The target was dynein light chain: MAFGDVRRHSTGYSGTRWPPTRVIIRITDMTEEMQKMAVNTASDALESCHKLGDIAAFIKKSFDVQLYSGWMCVVGRSFGSQVTHQIQHYIYFFIRDLAILLWKCD

The starting binder was a nanobody: QVQLQESGGGLVQPGGSLRLSCIASGRTSDIFWSGWFRQVPGKERTFVSGIWSKDDFTYYVNSVKGRFTISRDRAKNTVYLQMNSLKPEDTAVYYCAALSRRSIDVYWGQGTQVTVSS

Modelled complex:
């Protein structure tokens, strides 16, 4: 069973449309709840960090704390990728001008 | 930096309820996420529930959904975990945690024991 939808939590995303205006979700097999976690974490990383590597580290470490270890993250403006991932543990999205790939392998 | 202090643990019968509190002090404006973990002796800490400071979005591990509710009082810098329909399997030390924008360091409280037994 996936995480519940936004209405089951009553305190979901703050009443703005999903996804937020500056966010484009390209490919994911995550639940909507987990997608919101990824976007919220990336937003906080952008407020906290400037360098792309630091943003990736912030996101990876946050997910490791919240959802068990084994997360990996790539942040850039343009890249190709091919990764192996656990089912429902993959998201590729843009926030502002940054592409973010976040996934869990074992 | 940030200091966290839990309270509200105790002994309760199965089916009972407890409410845990976590008071944050220090640089609390930098906290973007708060949450609860629990630990049984000999095992690693495991995630229970979290709440985002920005929009109060909440998230729960499946085993507690519908029974536990995380919430907060911004004026008191306090995060709560309301635990209902408690089961013996919920017996653990419960820890409050917070993540800060200044670094990805995890801040931990001291833990509070919850024991569910008949």
């Amino acid at each position: 069973m996936a995480f519940g939808d936004v209405r089951r939590h009553s305190t979901g995303y703050s009443g703005t449309r999903w996804p937020p205006t500056r966010v484009i979700i390209r490919i994911t097999d995550m639940t909507e709840e987990m997608q919101k976690m990824a976007v919220n974490t990336a937003s906080d990383a952008l407020e906290s960090c400037h360098k792309l590597g630091d943003i990736a580290a912030f996101i990876k470490k946050s997910f490791d704390v919240q959802l068990y270890s084994g997360w990996m993250c790539v942040v850039g403006r343009s890249f190709g990728s091919q990764v192996t991932h656990q089912i429902q543990h993959y998201i590729y999205f843009f926030i502002r001008d940054l592409a973010i790939l976040l996934w869990k392998c074992d | 930096q940030v200091q966290l202090q839990e309270s509200g643990g105790g002994l309760v019968q199965p089916g009972g309820s407890l409410r845990l509190s976590c008071i944050a002090s220090g640089r609390t404006s930098d906290i973007f996420w708060s949450g609860w973990f629990r630990q049984v002796p000999g095992k690693e800490r495991t995630f229970v529930s979290g709440i985002w400071s920005k929009d109060d979005f909440t998230y729960y591990v499946n085993s507690v959904k519908g029974r536990f509710t995380i919430s907060r009082d911004r004026a008191k810098n306090t995060v709560y975990l309301q635990m209902n329909s408690l089961k013996p399997e919920d017996t653990a030390v419960y820890y409050c945690a917070a993540l800060s924008r200044r670094s990805i360091d995890v801040y931990w409280g001291q833990g509070t024991q919850v024991t569910v037994s008949s």

All structures and binding outcomes here came from computational prediction, and none was measured.

The first mutant, Y59R in CDR2 (numbering runs sequentially along each chain), left predicted binding about where it was. Tyr59 had rested against the target's Glu33 and Met37. Arginine did the same and also reached the target's Leu67, but formed no salt bridge with the glutamate. The starting nanobody remained the incumbent, the best design so far.

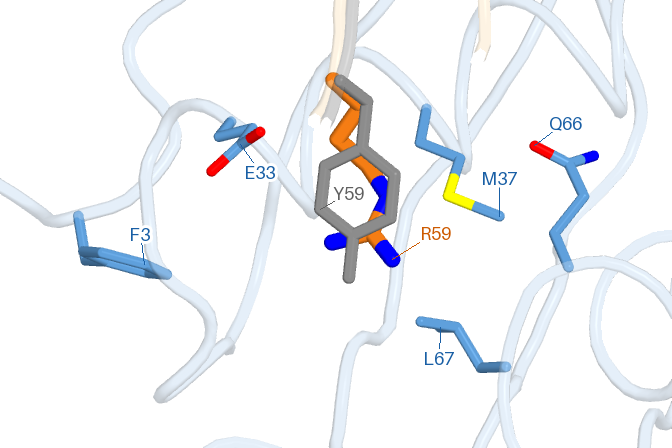
Y59R near target Glu33, Met37 and Leu67, with the old side chain gray, the new one orange and target residues blue. Only one of the repeated predictions is pictured each time, with dashes for its possible hydrogen bonds; the discussion ignores those that don't recur across predictions.

R101E, in CDR3, made predicted binding far weaker. Arg101 had formed salt bridges with the target's Asp44 and Glu47, and its backbone had hydrogen-bonded to target Ser48. With glutamate there, the nanobody could not be placed reliably, probably because the reversed charge turned attraction into repulsion.

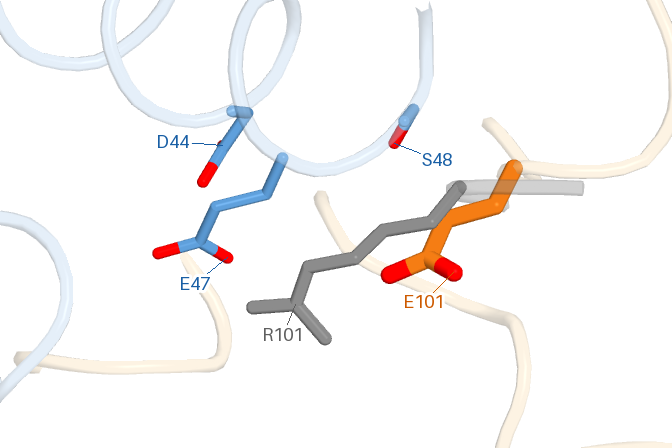
R101E beside target Asp44, Glu47 and Ser48.

With K54R in CDR2, predicted binding was stronger. Lys54 had hydrogen-bonded to the target's Ser43, whereas arginine lay against that serine and formed salt bridges with Asp44 and Glu47 on the same helix. The charge was unchanged, so arginine's reach and broad guanidinium group probably mattered. The binder's Asp55, Phe57 and Leu99 also gained contacts, and this mutant became the incumbent.

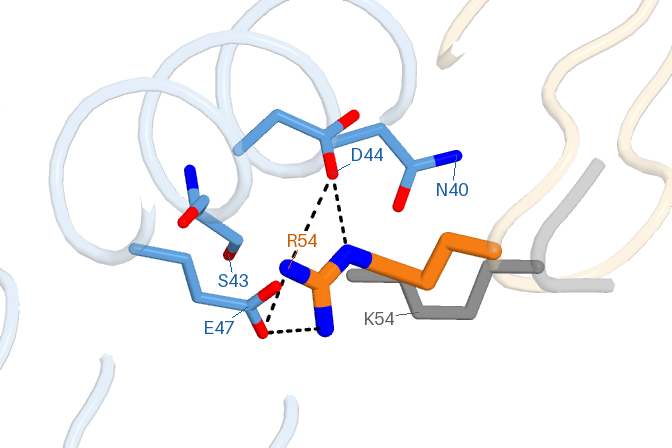
K54R with target Asn40, Ser43, Asp44 and Glu47.

The CDR1 substitution W33Y weakened predicted binding. Both rings leaned on the target's Gln66, and the binder's Phe47 even gained contact with that residue, so the contacts did not explain the loss. Trp33 stayed.

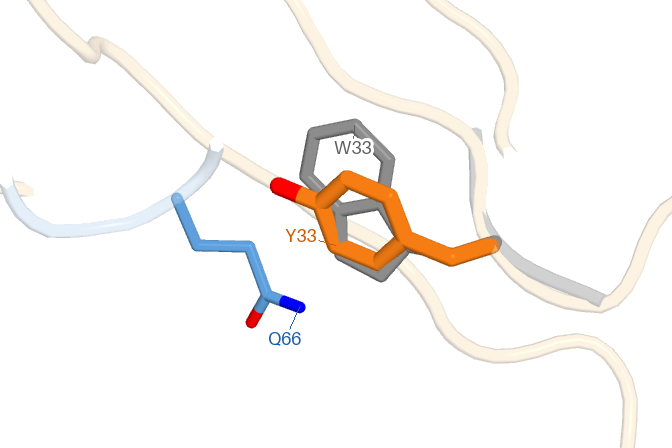
W33Y next to target Gln66.

D55N, in CDR2, strengthened predicted binding. Aspartate and asparagine each hydrogen-bonded to the target's Asn40, so no new contact accounted for the gain. Shedding a negative charge near an acidic target helix may have helped. The substitution was carried forward with K54R.

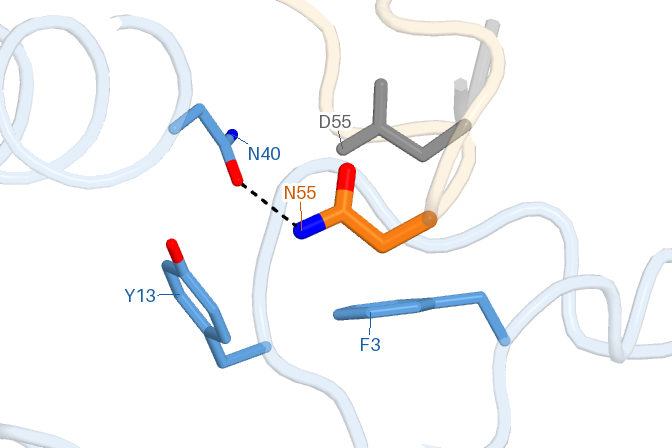
D55N with target Phe3, Tyr13 and Asn40.

Predicted binding became weaker with I104A in CDR3. Ile104 had nestled against the target's Phe58 and Lys61, while alanine reached only the lysine. Losing nonpolar contact with the aromatic ring plausibly carried a cost in this background, and the incumbent kept isoleucine.

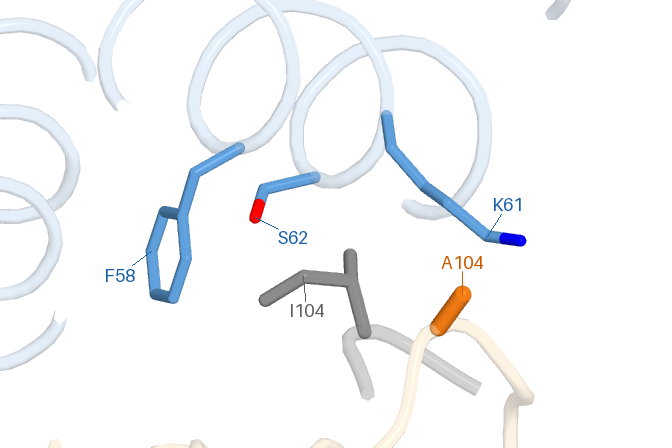
I104A facing target Phe58, Lys61 and Ser62.

Next door, S103H made no appreciable difference to predicted binding. Neither serine nor histidine engaged the target consistently. The binder's Arg101 picked up a hydrogen bond to target Ser48 without evident benefit, and the mutant was set aside.

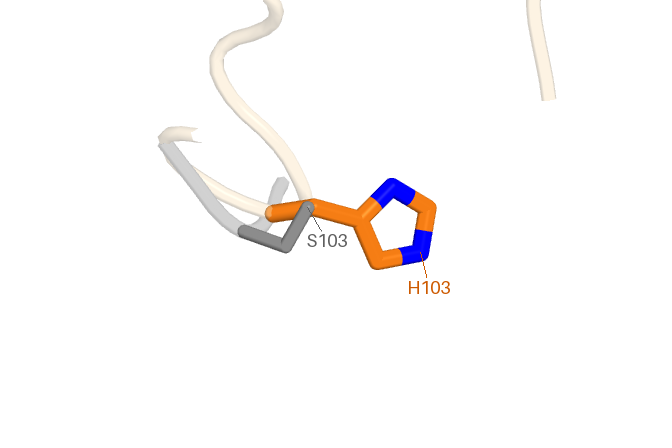
S103H, with no target residue near enough to be drawn.

W52Y in CDR2 gave stronger predicted binding. Tryptophan had pressed against the target's Met37, Asn40 and Gln66. Tyrosine sat against target Met37, Asn40 and Thr41, and hydrogen-bonded to Thr41, Gln66 and the backbone of Met37. A smaller ring bearing a hydroxyl seemed to suit this partly polar site. The binder's Trp33 and Arg101 gained hydrogen bonds too, and Tyr52 joined the incumbent.

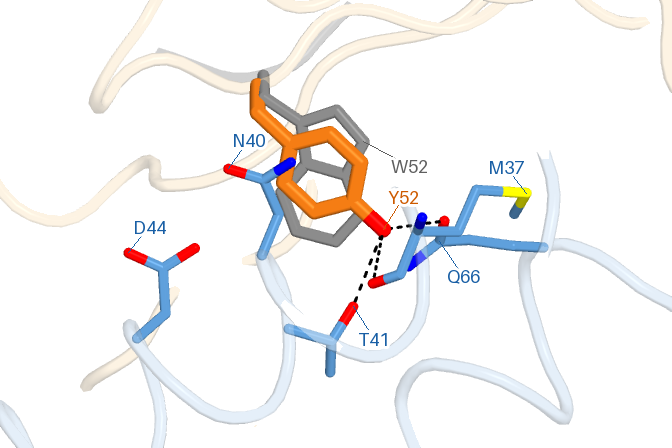
W52Y among target Met37, Asn40, Thr41 and Gln66.

Tried on this new incumbent, I104A left predicted binding essentially unchanged. This time alanine held on to the target's Phe58 and gave up Lys61, which may be why it was tolerated despite contacts lost at the binder's Phe57 and Arg101. The same substitution could thus behave differently as its surroundings changed. It was not adopted.

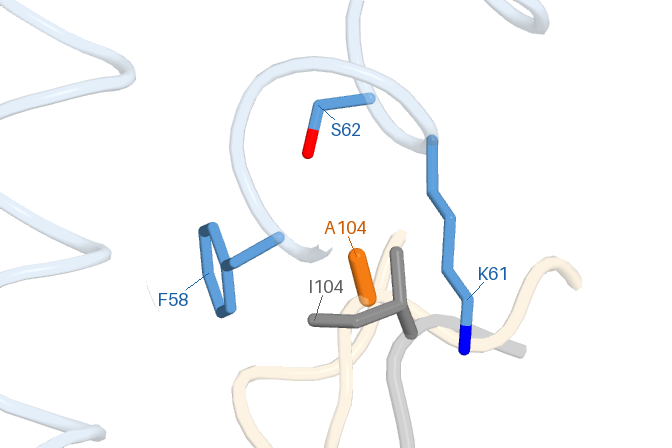
I104A alongside target Phe58, Lys61 and Ser62.

The reversion N55D weakened predicted binding. Aspartate preserved the hydrogen bond to the target's Asn40, but not the one that the Asn55 backbone now made to target Ser14, and several other binder contacts shifted or disappeared. This again suggested that a negative charge was unwelcome here.

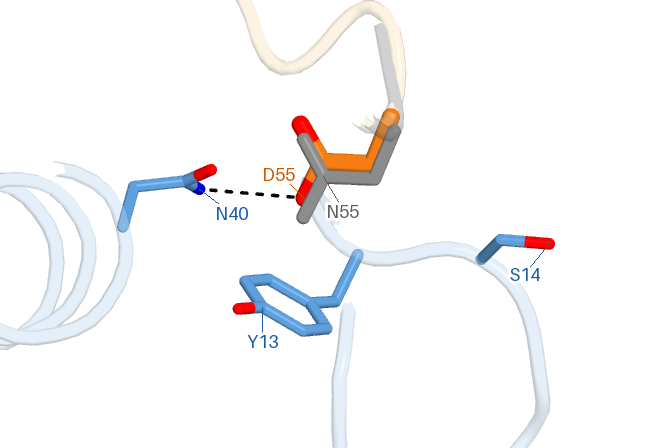
N55D near target Tyr13, Ser14 and Asn40.

Predicted binding was far weaker after R54Y. Arg54 had lain along the target's Asn40 and Ser43 while pairing with its Asp44 and Glu47, and the tyrosine mutant yielded no dependable bound arrangement. The likely reason was that a neutral ring could not replace those salt bridges.

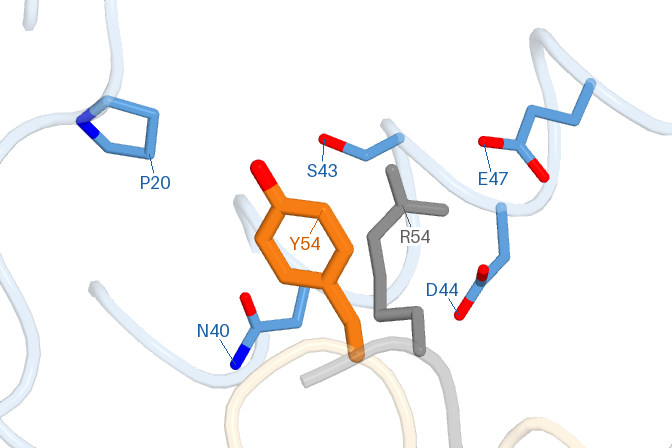
R54Y with target Asn40, Ser43, Asp44 and Glu47.

N55V led to weaker predicted binding. Valine touched the target loop at Gly12, Tyr13 and Ser14 but lacked asparagine's hydrogen bonds, and the binder's Arg101 lost its salt bridge to target Glu47. Together with the aspartate results, this pointed to a preference for an uncharged but polar side chain, and Asn55 stayed.

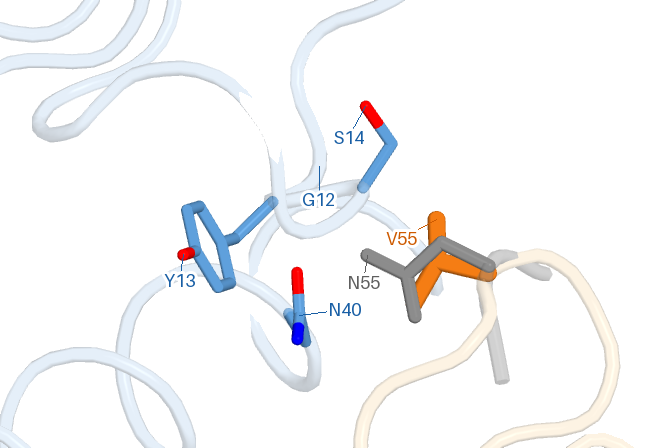
N55V beside target Gly12, Tyr13, Ser14 and Asn40.

F57S, in CDR2, weakened predicted binding. The phenyl ring had covered the target's Tyr13, Lys36 and Met37, whereas serine only grazed its Asn40 and was presumably too small to span that surface. The binder's Tyr59 also lost a hydrogen bond to target Gln66. The incumbent stood.

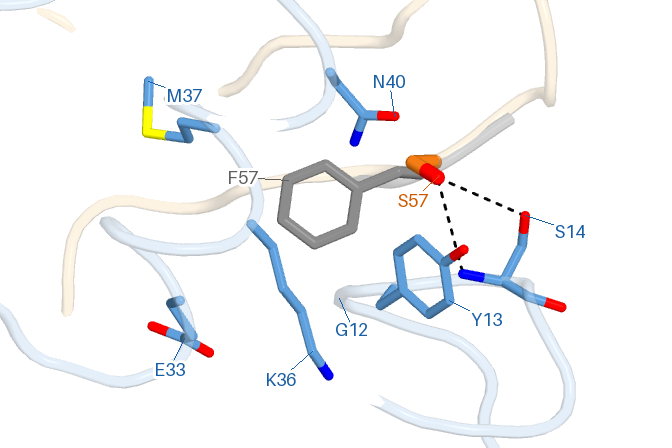
F57S among target Tyr13, Lys36, Met37 and Asn40.

A CDR3 double mutant, R102P with I104A, had stronger predicted binding and became the incumbent. Arg102 had made no lasting contact, while proline brushed the target's Ser48, Cys49 and Phe58. Ala104 kept isoleucine's contact with target Phe58 but not with Lys61. That lysine instead gained a hydrogen bond with the backbone of the binder's Ser103 and a salt bridge with the binder's Asp105.

Because I104A alone had been neutral on the same incumbent, proline was probably needed, perhaps to hold the loop in a favorable shape. It was never tried alone, however, so the gain may have required both substitutions.

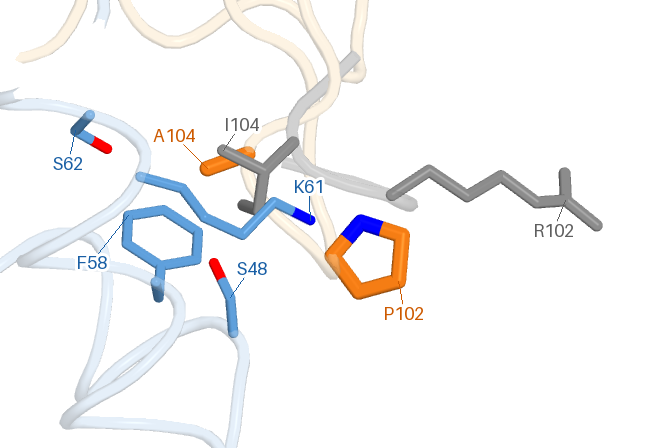
R102P and I104A with target Ser48, Phe58, Lys61 and Ser62.

Predicted binding held roughly steady with F57Y. Phe57 by now touched the target's Gly12, Tyr13, Glu33, Lys36 and Met37, of which tyrosine retained only Lys36. The contacts did not explain why this cost so little, though the contrast with serine suggested that having a ring mattered. Phenylalanine was retained.

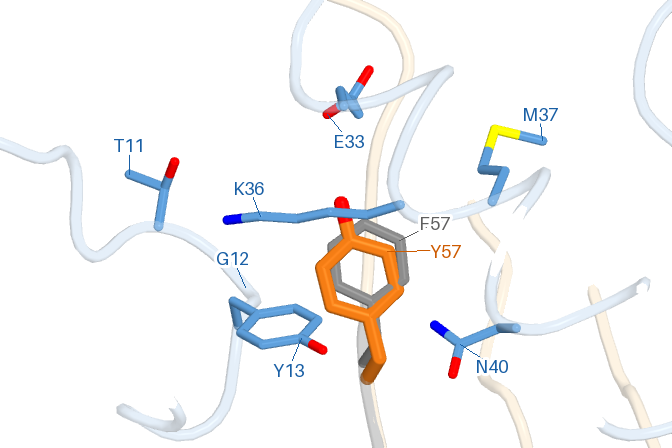
F57Y near target Gly12, Tyr13, Glu33, Lys36 and Met37.

R54Y, repeated on the current incumbent, made predicted binding weaker. Arginine's salt bridges to the target's Asp44 and Glu47 gave way to glancing contacts with target Thr16, Arg17 and Asp44, and neighboring binder residues lost some packing. The penalty was smaller than before, perhaps because the altered CDR3 helped hold the complex together.

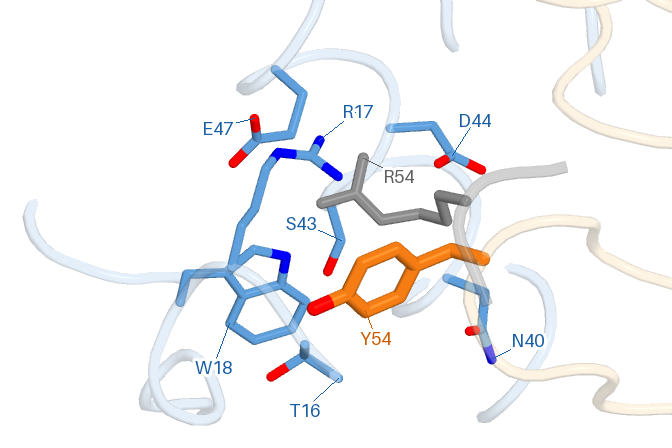
R54Y beside target Thr16, Arg17, Asp44 and Glu47.

D56Y in CDR2 had little effect on predicted binding. Neither side chain made sustained contact with the target, and the only contact lost was between the binder's Asn55 and target Tyr13. The incumbent was unchanged.

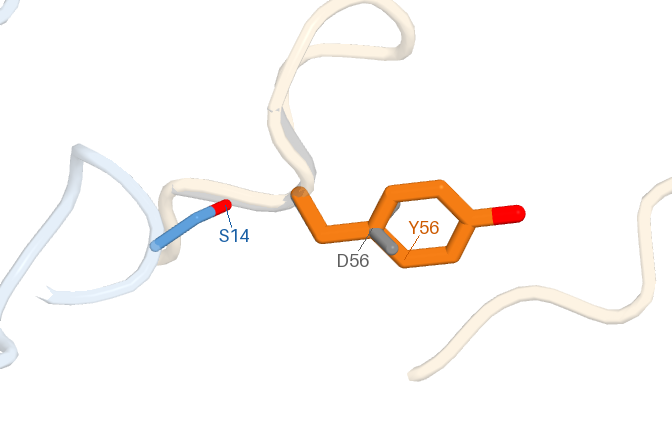
D56Y near target Ser14.

The best design overall carried W52Y, K54R, D55N, R102P and I104A, and its predicted binding was far stronger than that of the starting nanobody, with a confidently modelled interface.

Its sequence was: QVQLQESGGGLVQPGGSLRLSCIASGRTSDIFWSGWFRQVPGKERTFVSGIYSRNDFTYYVNSVKGRFTISRDRAKNTVYLQMNSLKPEDTAVYYCAALSRPSADVYWGQGTQVTVSS

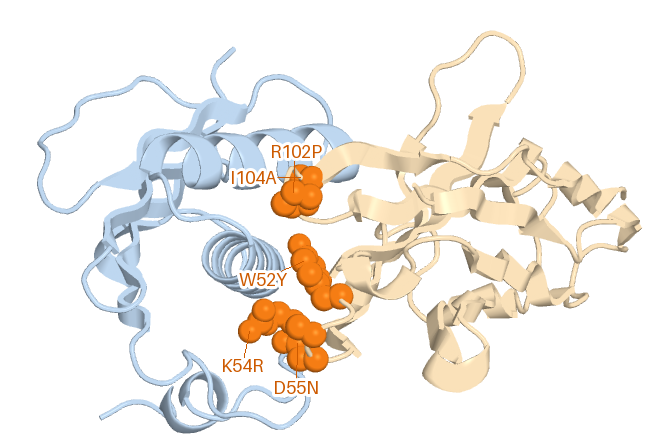
The whole final complex, with the target pale blue, the binder pale orange and side chains that differ from the start as orange spheres.

Above all, the predictions favored positive charge opposite the target's Asp44 and Glu47, supplied by arginines at binder positions 54 and 101. In CDR2 they also favored a hydrogen-bonding tyrosine at 52 between target Thr41 and Gln66, a neutral amide at 55 for target Asn40, and an aromatic ring at 57 by target Lys36. Against Gln66, tryptophan was preferred to tyrosine at binder position 33. In CDR3, the favored pairing was Pro102 with Ala104, in a loop that touched the target's Phe58 and offered polar partners to its Lys61.

The changes to avoid, by these predictions, were an acidic residue at binder position 101, tyrosine at 54, aspartate or valine at 55, and a side chain as small as serine at 57. Shortening residue 104 alone never helped, and the substitutions tried at 56, 59 and 103 were tolerated without gain.